The target was the DOD-type homing endonuclease domain-containing protein from the Parcubacteria group, possibly just one domain of it.

Target sequence: MPFSPRANLKIQIPSWIISNKKYIVRYLRGLYEAEGSYSVHKPTYTYKVRFSNSNISMLENVSKLVTKIGFHPHRSKKMIQLSKKNEVLKFLKLIQFRKY

Starting minibinder sequence: MKSFVIRFSVEQAEKVMKRILERKSRSRALLSLMAGLSYVEKPDKGFSFTLKEDGIIYVTSVFISDDEVEVRVKSEKADKLEKILRKIKEEVQ

Modelled complex:
Amino acid sequence: MPFSPRANLKIQIPSWIISNKKYIVRYLRGLYEAEGSYSVHKPTYTYKVRFSNSNISMLENVSKLVTKIGFHPHRSKKMIQLSKKNEVLKFLKLIQFRKY
Amino acid sequence: MKSFVIRFSVEQAEKVMKRILERKSRSRALLSLMAGLSYVEKPDKGFSFTLKEDGIIYVTSVFISDDEVEVRVKSEKADKLEKILRKIKEEVQ
């Protein structure tokens, strides 16, 4: 057993989620609603949607799922980001992020 | 402000996650709680987050121990969420 904080725990996504785009989308919505953010800097037209998590396994899982459904996330140390305007807007619509 | 506590075995937690993902109607609060359940692993760790949906604040805490997951929710709409979760818990037994 690792002695590490939550950041180092191995987290596995059930195969029945991974194999079904509908469940991938709903699962991602849950994660982004809990730990995601969306920002727009209007003067530069900079659009970003981010998922931040200290758990490396979760970041890897989210990155793979976002890629699997057709997007190209940037991965940094504790964050996954979409920053291409077209992708950001499409992704937010797909997962219904903070739908108004 | 209302609150509730609901507990699941680790096995039940995965089944509850599946039922939440299968529902026709899934609020943001229910989906974010489902995301908290996906952290079901040892060792005993706490995980908490705050969600605002339609002006309603939900504070959810998930605590995981050896064989049990405990979810605590504080919200003015906690009663409605509790009814949904307890019904799902009954269904996955």

Every structure and every effect on binding described here was predicted by computation, not measured.

## Design 1: E22D and A35V

With E22D and A35V, predicted binding went down relative to the starting design, which remained the current lead. Binder E22, in helix 1, had grazed target Y23 and R26, while A35, in helix 2, had rested against target G30 and L31. The variant could not be placed reliably on the target, so neither mutation could be singled out.

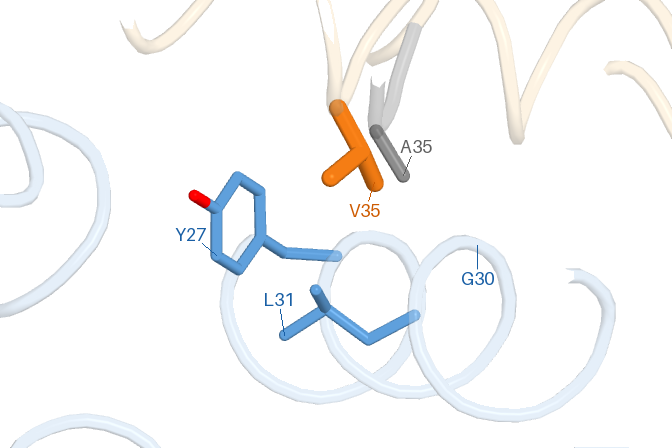
A35V near target Y27, G30 and L31, with the old side chain gray, the new one orange and target residues blue. Throughout, dashed lines are the polar contacts of just the one model drawn; a bond that most other predictions lack is treated as absent in the text.

## Design 2: E14D and A35V

As for E14D with A35V, the binder was predicted to bind worse, and its position was uncertain. Binder E14, in helix 1, had touched target P14 and hydrogen-bonded to target W16. Aspartate is one carbon shorter and may have fallen short of that bond, but valine also added bulk beside target G30, so the cause stayed open.

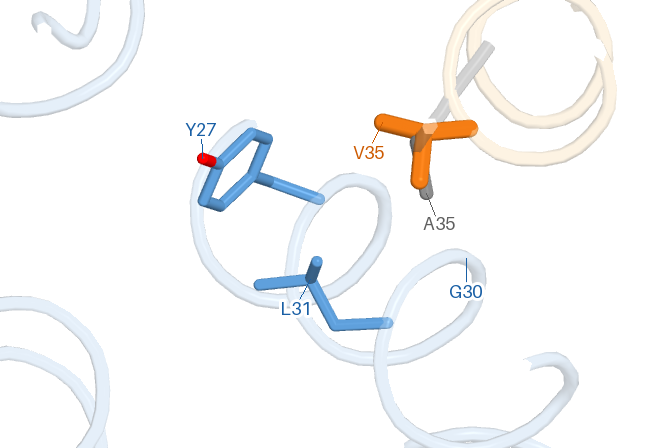
A35V beside target Y27, G30 and L31.

## Design 3: K18D, R26Y, R28K and F47L

For K18D, R26Y, R28K and F47L together, the computed result was a large loss, with no dependable model of the complex. Binder K18 had lain against target W16, the binder's loop residue R26 against the target's own R26, and binder F47 against target E35. Binder R28, in helix 2, had formed a salt bridge with target E33. Lysine keeps that charge but lacks arginine's broad hydrogen-bonding group, one of several possible costs.

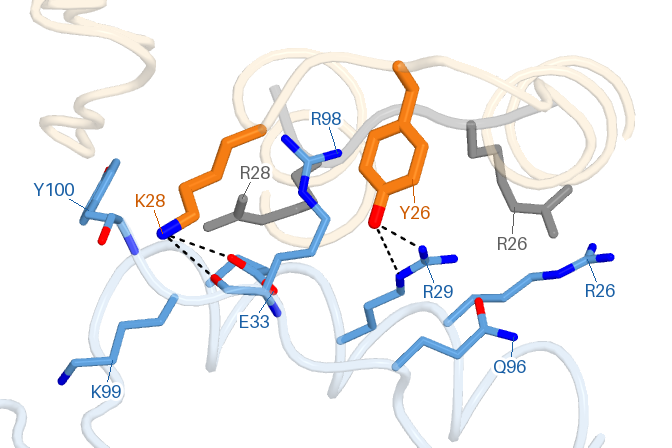
R28K and R26Y with target R26, R29, E33 and R98.

## Design 4: M17L and K45F

After M17L and K45F, the binder was expected to hold the target far more loosely than the current lead did. Binder M17, in helix 1, had only brushed target P14, W16 and I17, and K45, in a loop, had made no lasting contact. No trustworthy placement emerged, and such faint contacts did not explain the loss.

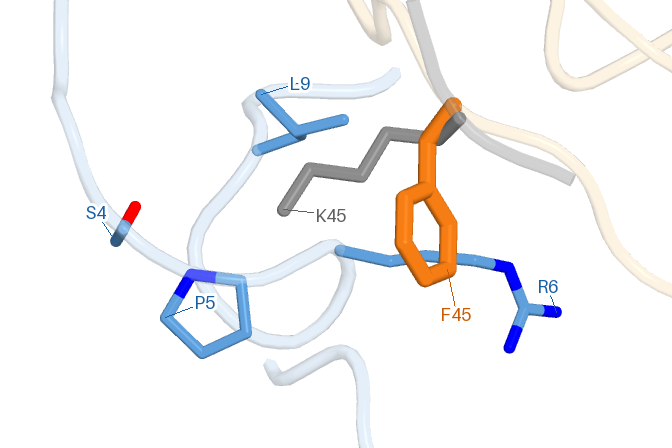
K45F, laid onto the earlier design's pose, near target S4, P5, R6 and L9.

## Design 5: M34W and E41D

M34W with E41D seemed to hurt predicted binding and left the binder's placement unresolved. Binder M34, in helix 2, had leaned on target Y27, while loop residue E41 had scarcely reached target L9. A rigid tryptophan may have fitted poorly where flexible methionine had sat, although it was not tested alone.

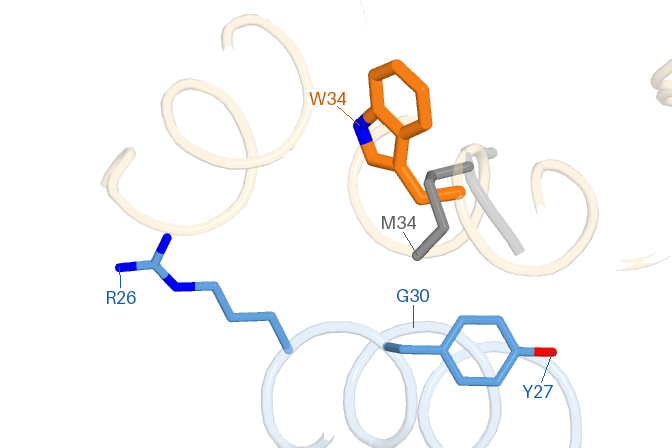
M34W beside target R26, Y27 and G30.

## Design 6: E22D and K42R

With E22D and K42R, predicted binding went up, and this design became the current lead. Where glutamate had only grazed the target, binder D22 sat against target Y23 and hydrogen-bonded to it. In the loop, R42 reached target K10, whereas lysine had found no steady partner. Binder E14 and M17 also settled against target W16, though binder Y39 lost its hydrogen bond to target N53.

The shorter acid plausibly suited the distance to target Y23. Still, E22D had also been part of design 1, so its value could not be separated from the mutation accompanying it.

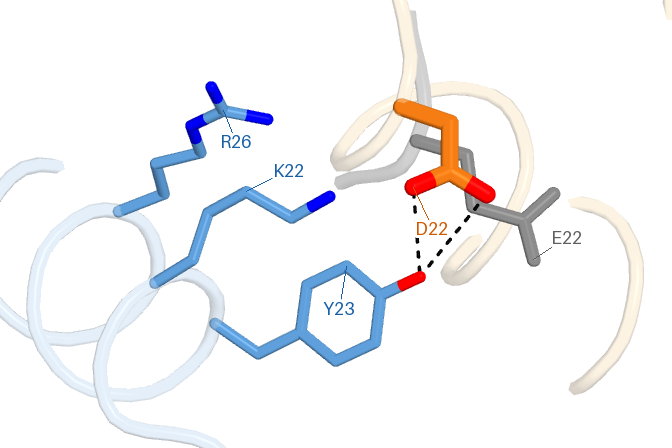
E22D with target K22, Y23 and R26.

## Design 7: L31T and F47Y

As for L31T with F47Y, the binder ended up with worse predicted binding. In helix 2, T31 kept leucine's contact with target R29 and added target G30. In strand 2, where F47 had no stable contact in the current lead, tyrosine touched target R6 and hydrogen-bonded to target E35.

Elsewhere, binder E14 lost its packing against target W16, and the two R26 side chains parted. The new contacts may not have repaid these changes and the loss of leucine's hydrophobic bulk.

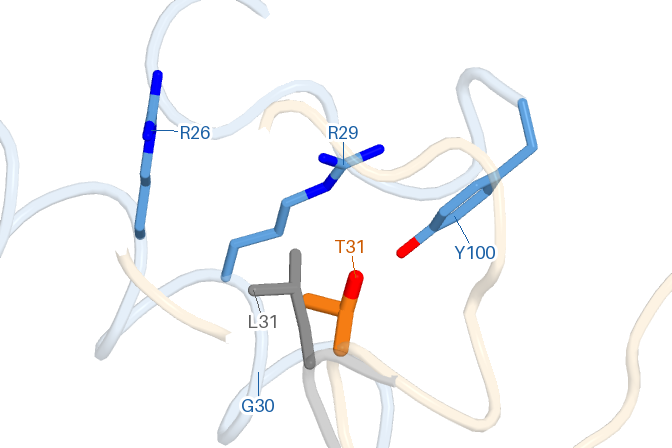
L31T near target R26, R29, G30 and Y100.

## Design 8: S38G and G46N

For S38G and G46N, the computed result was a loss relative to the current lead, without a reliable bound arrangement. Binder S38, in helix 2, had touched and hydrogen-bonded to target Y27. Glycine removes the hydroxyl and tends to destabilize helices. Binder G46 had made no regular contact, but replacing a loop glycine can strain the backbone, so either mutation could have contributed.

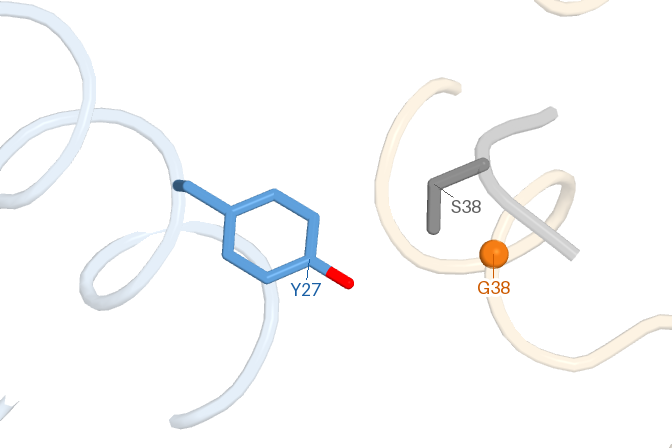
S38G beside target Y27.

## Design 9: L21R, L31Q, E41N and S48A

After L21R, L31Q, E41N and S48A, the modelled grip was far looser, and the binder had no well-defined position. Binder L21, in helix 1, had nestled among target W16, I17, Y23 and R26, with a backbone hydrogen bond to that arginine. Binder L31 had lain along target R29, while E41 and S48 had contributed little. A positive charge in the largely hydrophobic site around L21 was a plausible cause, though not an isolated one.

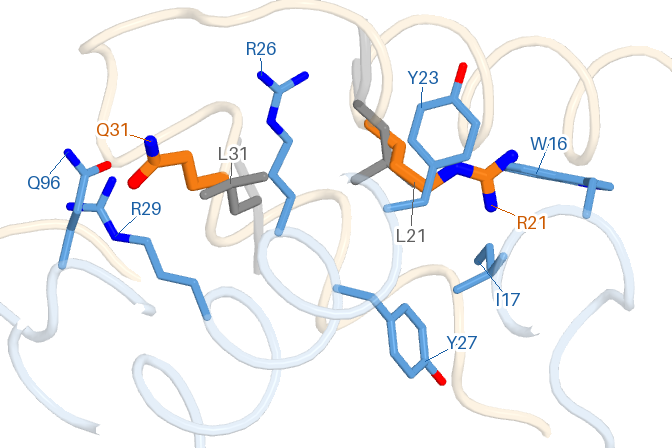
L21R and L31Q, laid onto the earlier design's pose, with target W16, I17, Y23, R26 and R29.

## Design 10: S38L and E41F

S38L with E41F appeared to hurt predicted binding badly, and no convincing complex was obtained. Leucine could not reproduce the hydrogen bond from binder S38 to target Y27, and phenylalanine put a large ring where binder E41 had only skimmed target Q12. Together with design 8, this hinted that position 38 suited a small polar side chain.

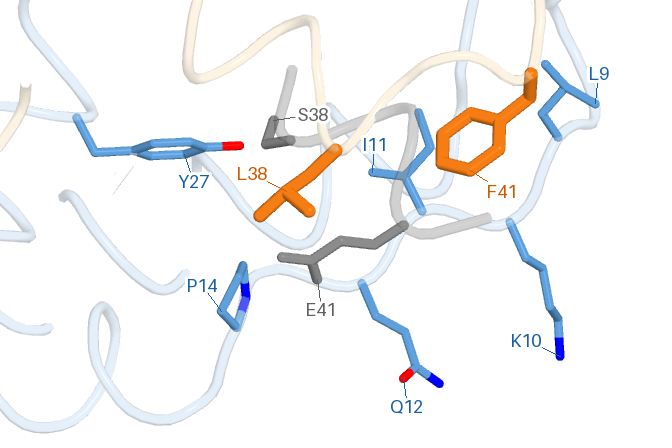
E41F and S38L, laid onto the earlier design's pose, near target I11, Q12, P14 and Y27.

## Design 11: S32V and E41Q

With S32V and E41Q, predicted binding rose, and both were carried forward in a new lead. In helix 2, V32 traded serine's hydrogen bond to the backbone of target G30 for packing against target E33 and A34. Binder Q41 settled against target I11, and binder Y39 regained its hydrogen bond to target N53. Valine offered nonpolar surface to an alanine, and neutral glutamine probably sat more easily beside isoleucine than an acid would.

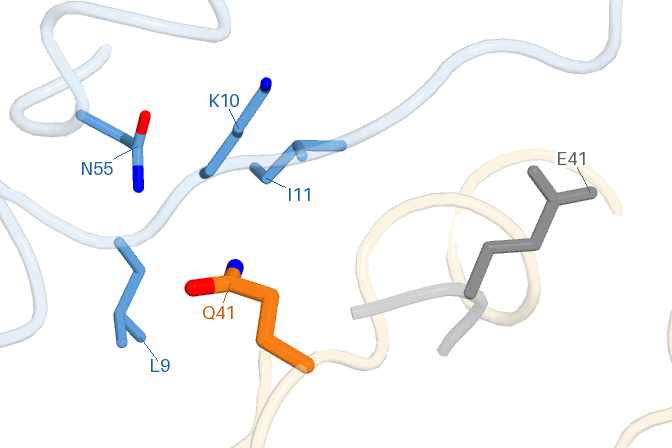
E41Q near target L9, K10, I11 and N55, with the old binder laid onto the new pose.

## Design 12: I57E and Y58W

As for I57E with Y58W, the binder was predicted to bind better, and it became the current lead. Neither strand 3 position touched the target consistently, before or after. Binder L21 gained contact with target Y27, while S38 lost its hydrogen bond to the same tyrosine. The contacts offered no clear explanation, and any effect was presumably indirect.

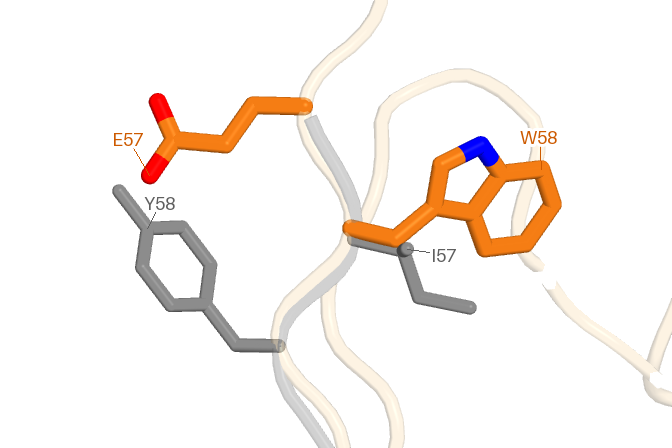
I57E and Y58W, with the old binder laid onto the new pose and no target residue close enough to draw.

## Design 13: L21F and R28Q

For L21F and R28Q, the computed result was a large loss. Binder F21 kept all of leucine's partners. Binder Q28 replaced the salt bridge to target E33 with a neutral hydrogen bond, and left target R98 for R29 and Y100. Binder V32, M34 and F49 lost contact with target A34, Y27 and E35, respectively. The weaker pairing with E33 may have mattered, or the bulkier phenylalanine may have pushed the binder out of position.

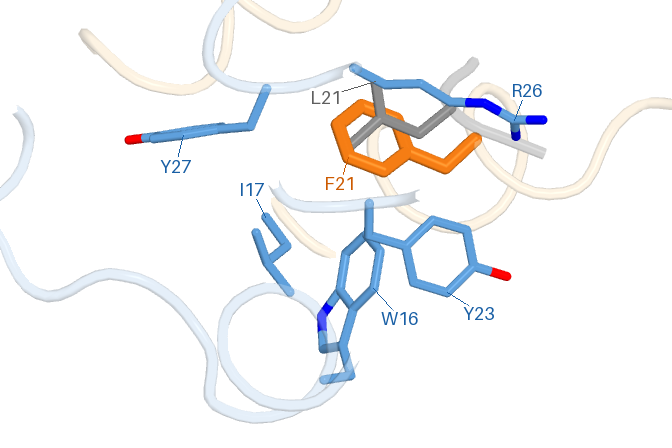
L21F among target W16, I17, Y23, R26 and Y27.

## Design 14: K18E, D22S, F47Y and F49I

After K18E, D22S, F47Y and F49I, the binder was expected to hold on far more loosely, and its placement was unreliable. Binder K18 had rested on target W16, D22 had hydrogen-bonded to target Y23, and F49, in strand 2, had covered target A34 and E35. Binder F47 had just grazed target R6. As in design 3, an acid replaced a lysine that suited the tryptophan ring, but other mutations again obscured its role.

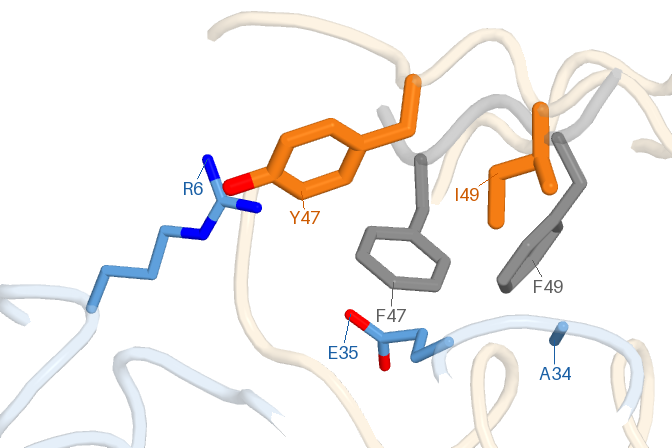
F49I and F47Y, laid onto the earlier design's pose, near target R6, A34 and E35.

## Design 15: D22P and E53V

D22P with E53V seemed to hurt predicted binding severely, leaving no credible bound model. Binder E53, in strand 2, had made no persistent contact. Proline at position 22 could not keep aspartate's hydrogen bond to target Y23 and, lacking a backbone NH, may also have distorted helix 1, making it the likelier suspect.

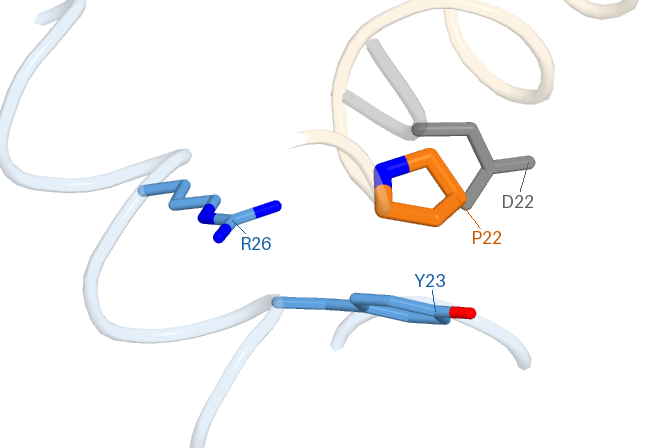
D22P beside target Y23 and R26.

## Design 16: A13I, A35V, D44G and E53S

With A13I, A35V, D44G and E53S, predicted binding moved upward, and all four entered the current lead. Only V35 steadily touched the target, meeting G30 and L31 as alanine had. Binder M17 gained contact with target W16 and binder S38 recovered its hydrogen bond to target Y27, while binder L21 lost touch with Y27.

Valine may have filled the space over target G30 more fully here. Yet it had also appeared in designs 1 and 2, so its effect probably depended on the rest of the sequence, and it could not be credited alone.

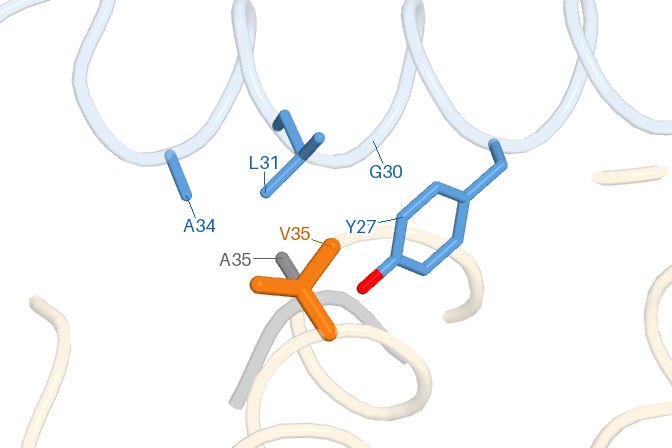
A35V against target Y27, G30, L31 and A34.

## Design 17: M34A and Y39R

As for M34A with Y39R, the binder was predicted to bind about as well as before, and the current lead was kept. Binder A34 no longer reached target Y27, although V35 now did. Binder Y39, in helix 2, had touched target L31, E35 and M58 and hydrogen-bonded to E35 and N53. Arginine kept the M58 contact and formed a salt bridge with E35.

Binder D22 also paired with target K22, while binder E14 lost its hydrogen bond to target W16. The new charge pairs may have roughly offset the losses.

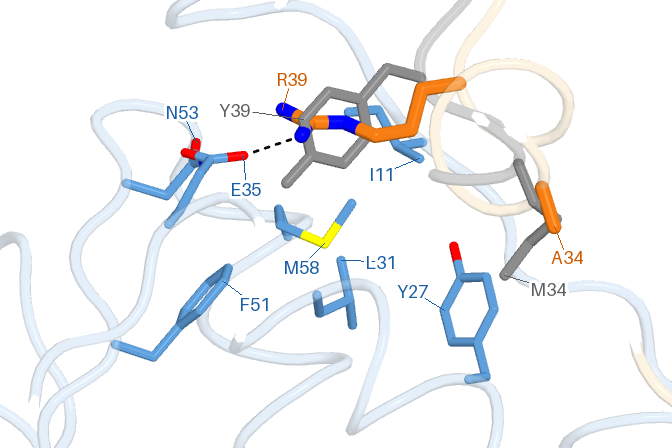
Y39R and M34A with target Y27, L31, E35, N53 and M58.

## Design 18: R28L and Y39M

For R28L and Y39M, the computed result was a large loss against the current lead. Binder L28 touched target R29 and E33 but could form no salt bridge. Binder M39 met target F3 and M58 but made neither of tyrosine's hydrogen bonds. Despite new packing by binder L31 and V35, binder V32 lost target E33, and F49 lost target A34 and E35. Leaving both target glutamates without these polar partners was a likely cost.

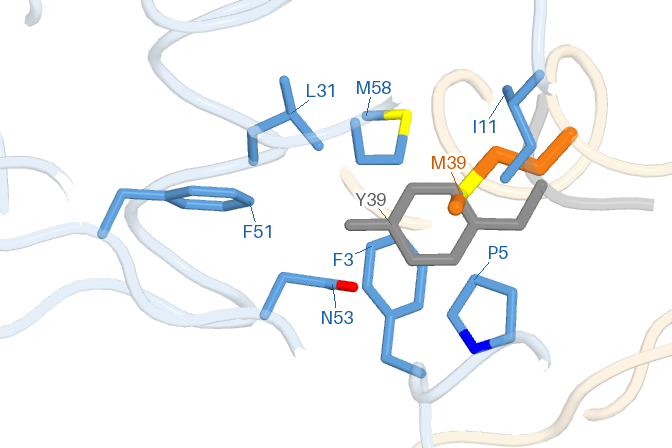
Y39M near target F3, L31, N53 and M58.

## What the target wanted

The best overall was design 16, with a confidently modelled interface and far better predicted binding than the starting design.

Final sequence: MKSFVIRFSVEQIEKVMKRILDRKSRSRALLVLMVGLSYVQRPGKGFSFTLKSDGIEWVTSVFISDDEVEVRVKSEKADKLEKILRKIKEEVQ

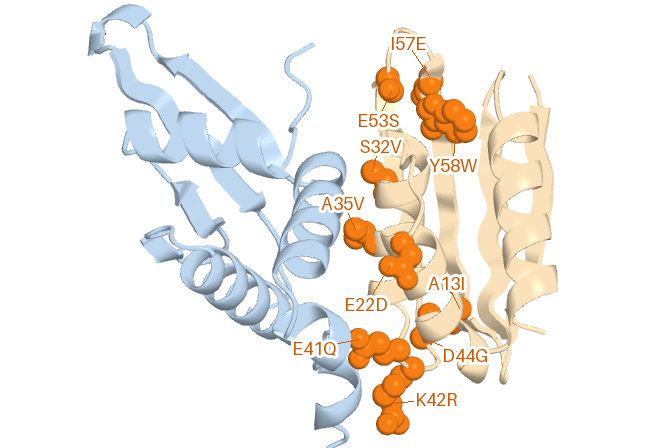
The final complex, with the target pale blue, the binder pale orange and side chains that differ from the start as orange spheres.

Because mutations always came in groups, these preferences remained inferences. In binder helix 1, the predictions favored leucine at 21 among target W16, I17, Y23 and R26, with E14, M17 and K18 around target W16 and a short acid at 22 bonding to target Y23.

In binder helix 2, they favored modest hydrophobic side chains, L31, V32 and V35, along the target helix from R29 to A34. A small hydroxyl at 38 suited target Y27, which binder M34 also touched, though that methionine seemed replaceable. Target E33 was best matched by arginine at 28, and target E35 by tyrosine or arginine at 39. Further along the binder, neutral Q41 suited target I11, and F49 covered target A34 and E35.

The predictions argued against charge or extra bulk at binder position 21, acids at 18, proline at 22, and glycine or leucine at 38. They also argued against giving up the polar partners of target E33 and E35 for nonpolar packing.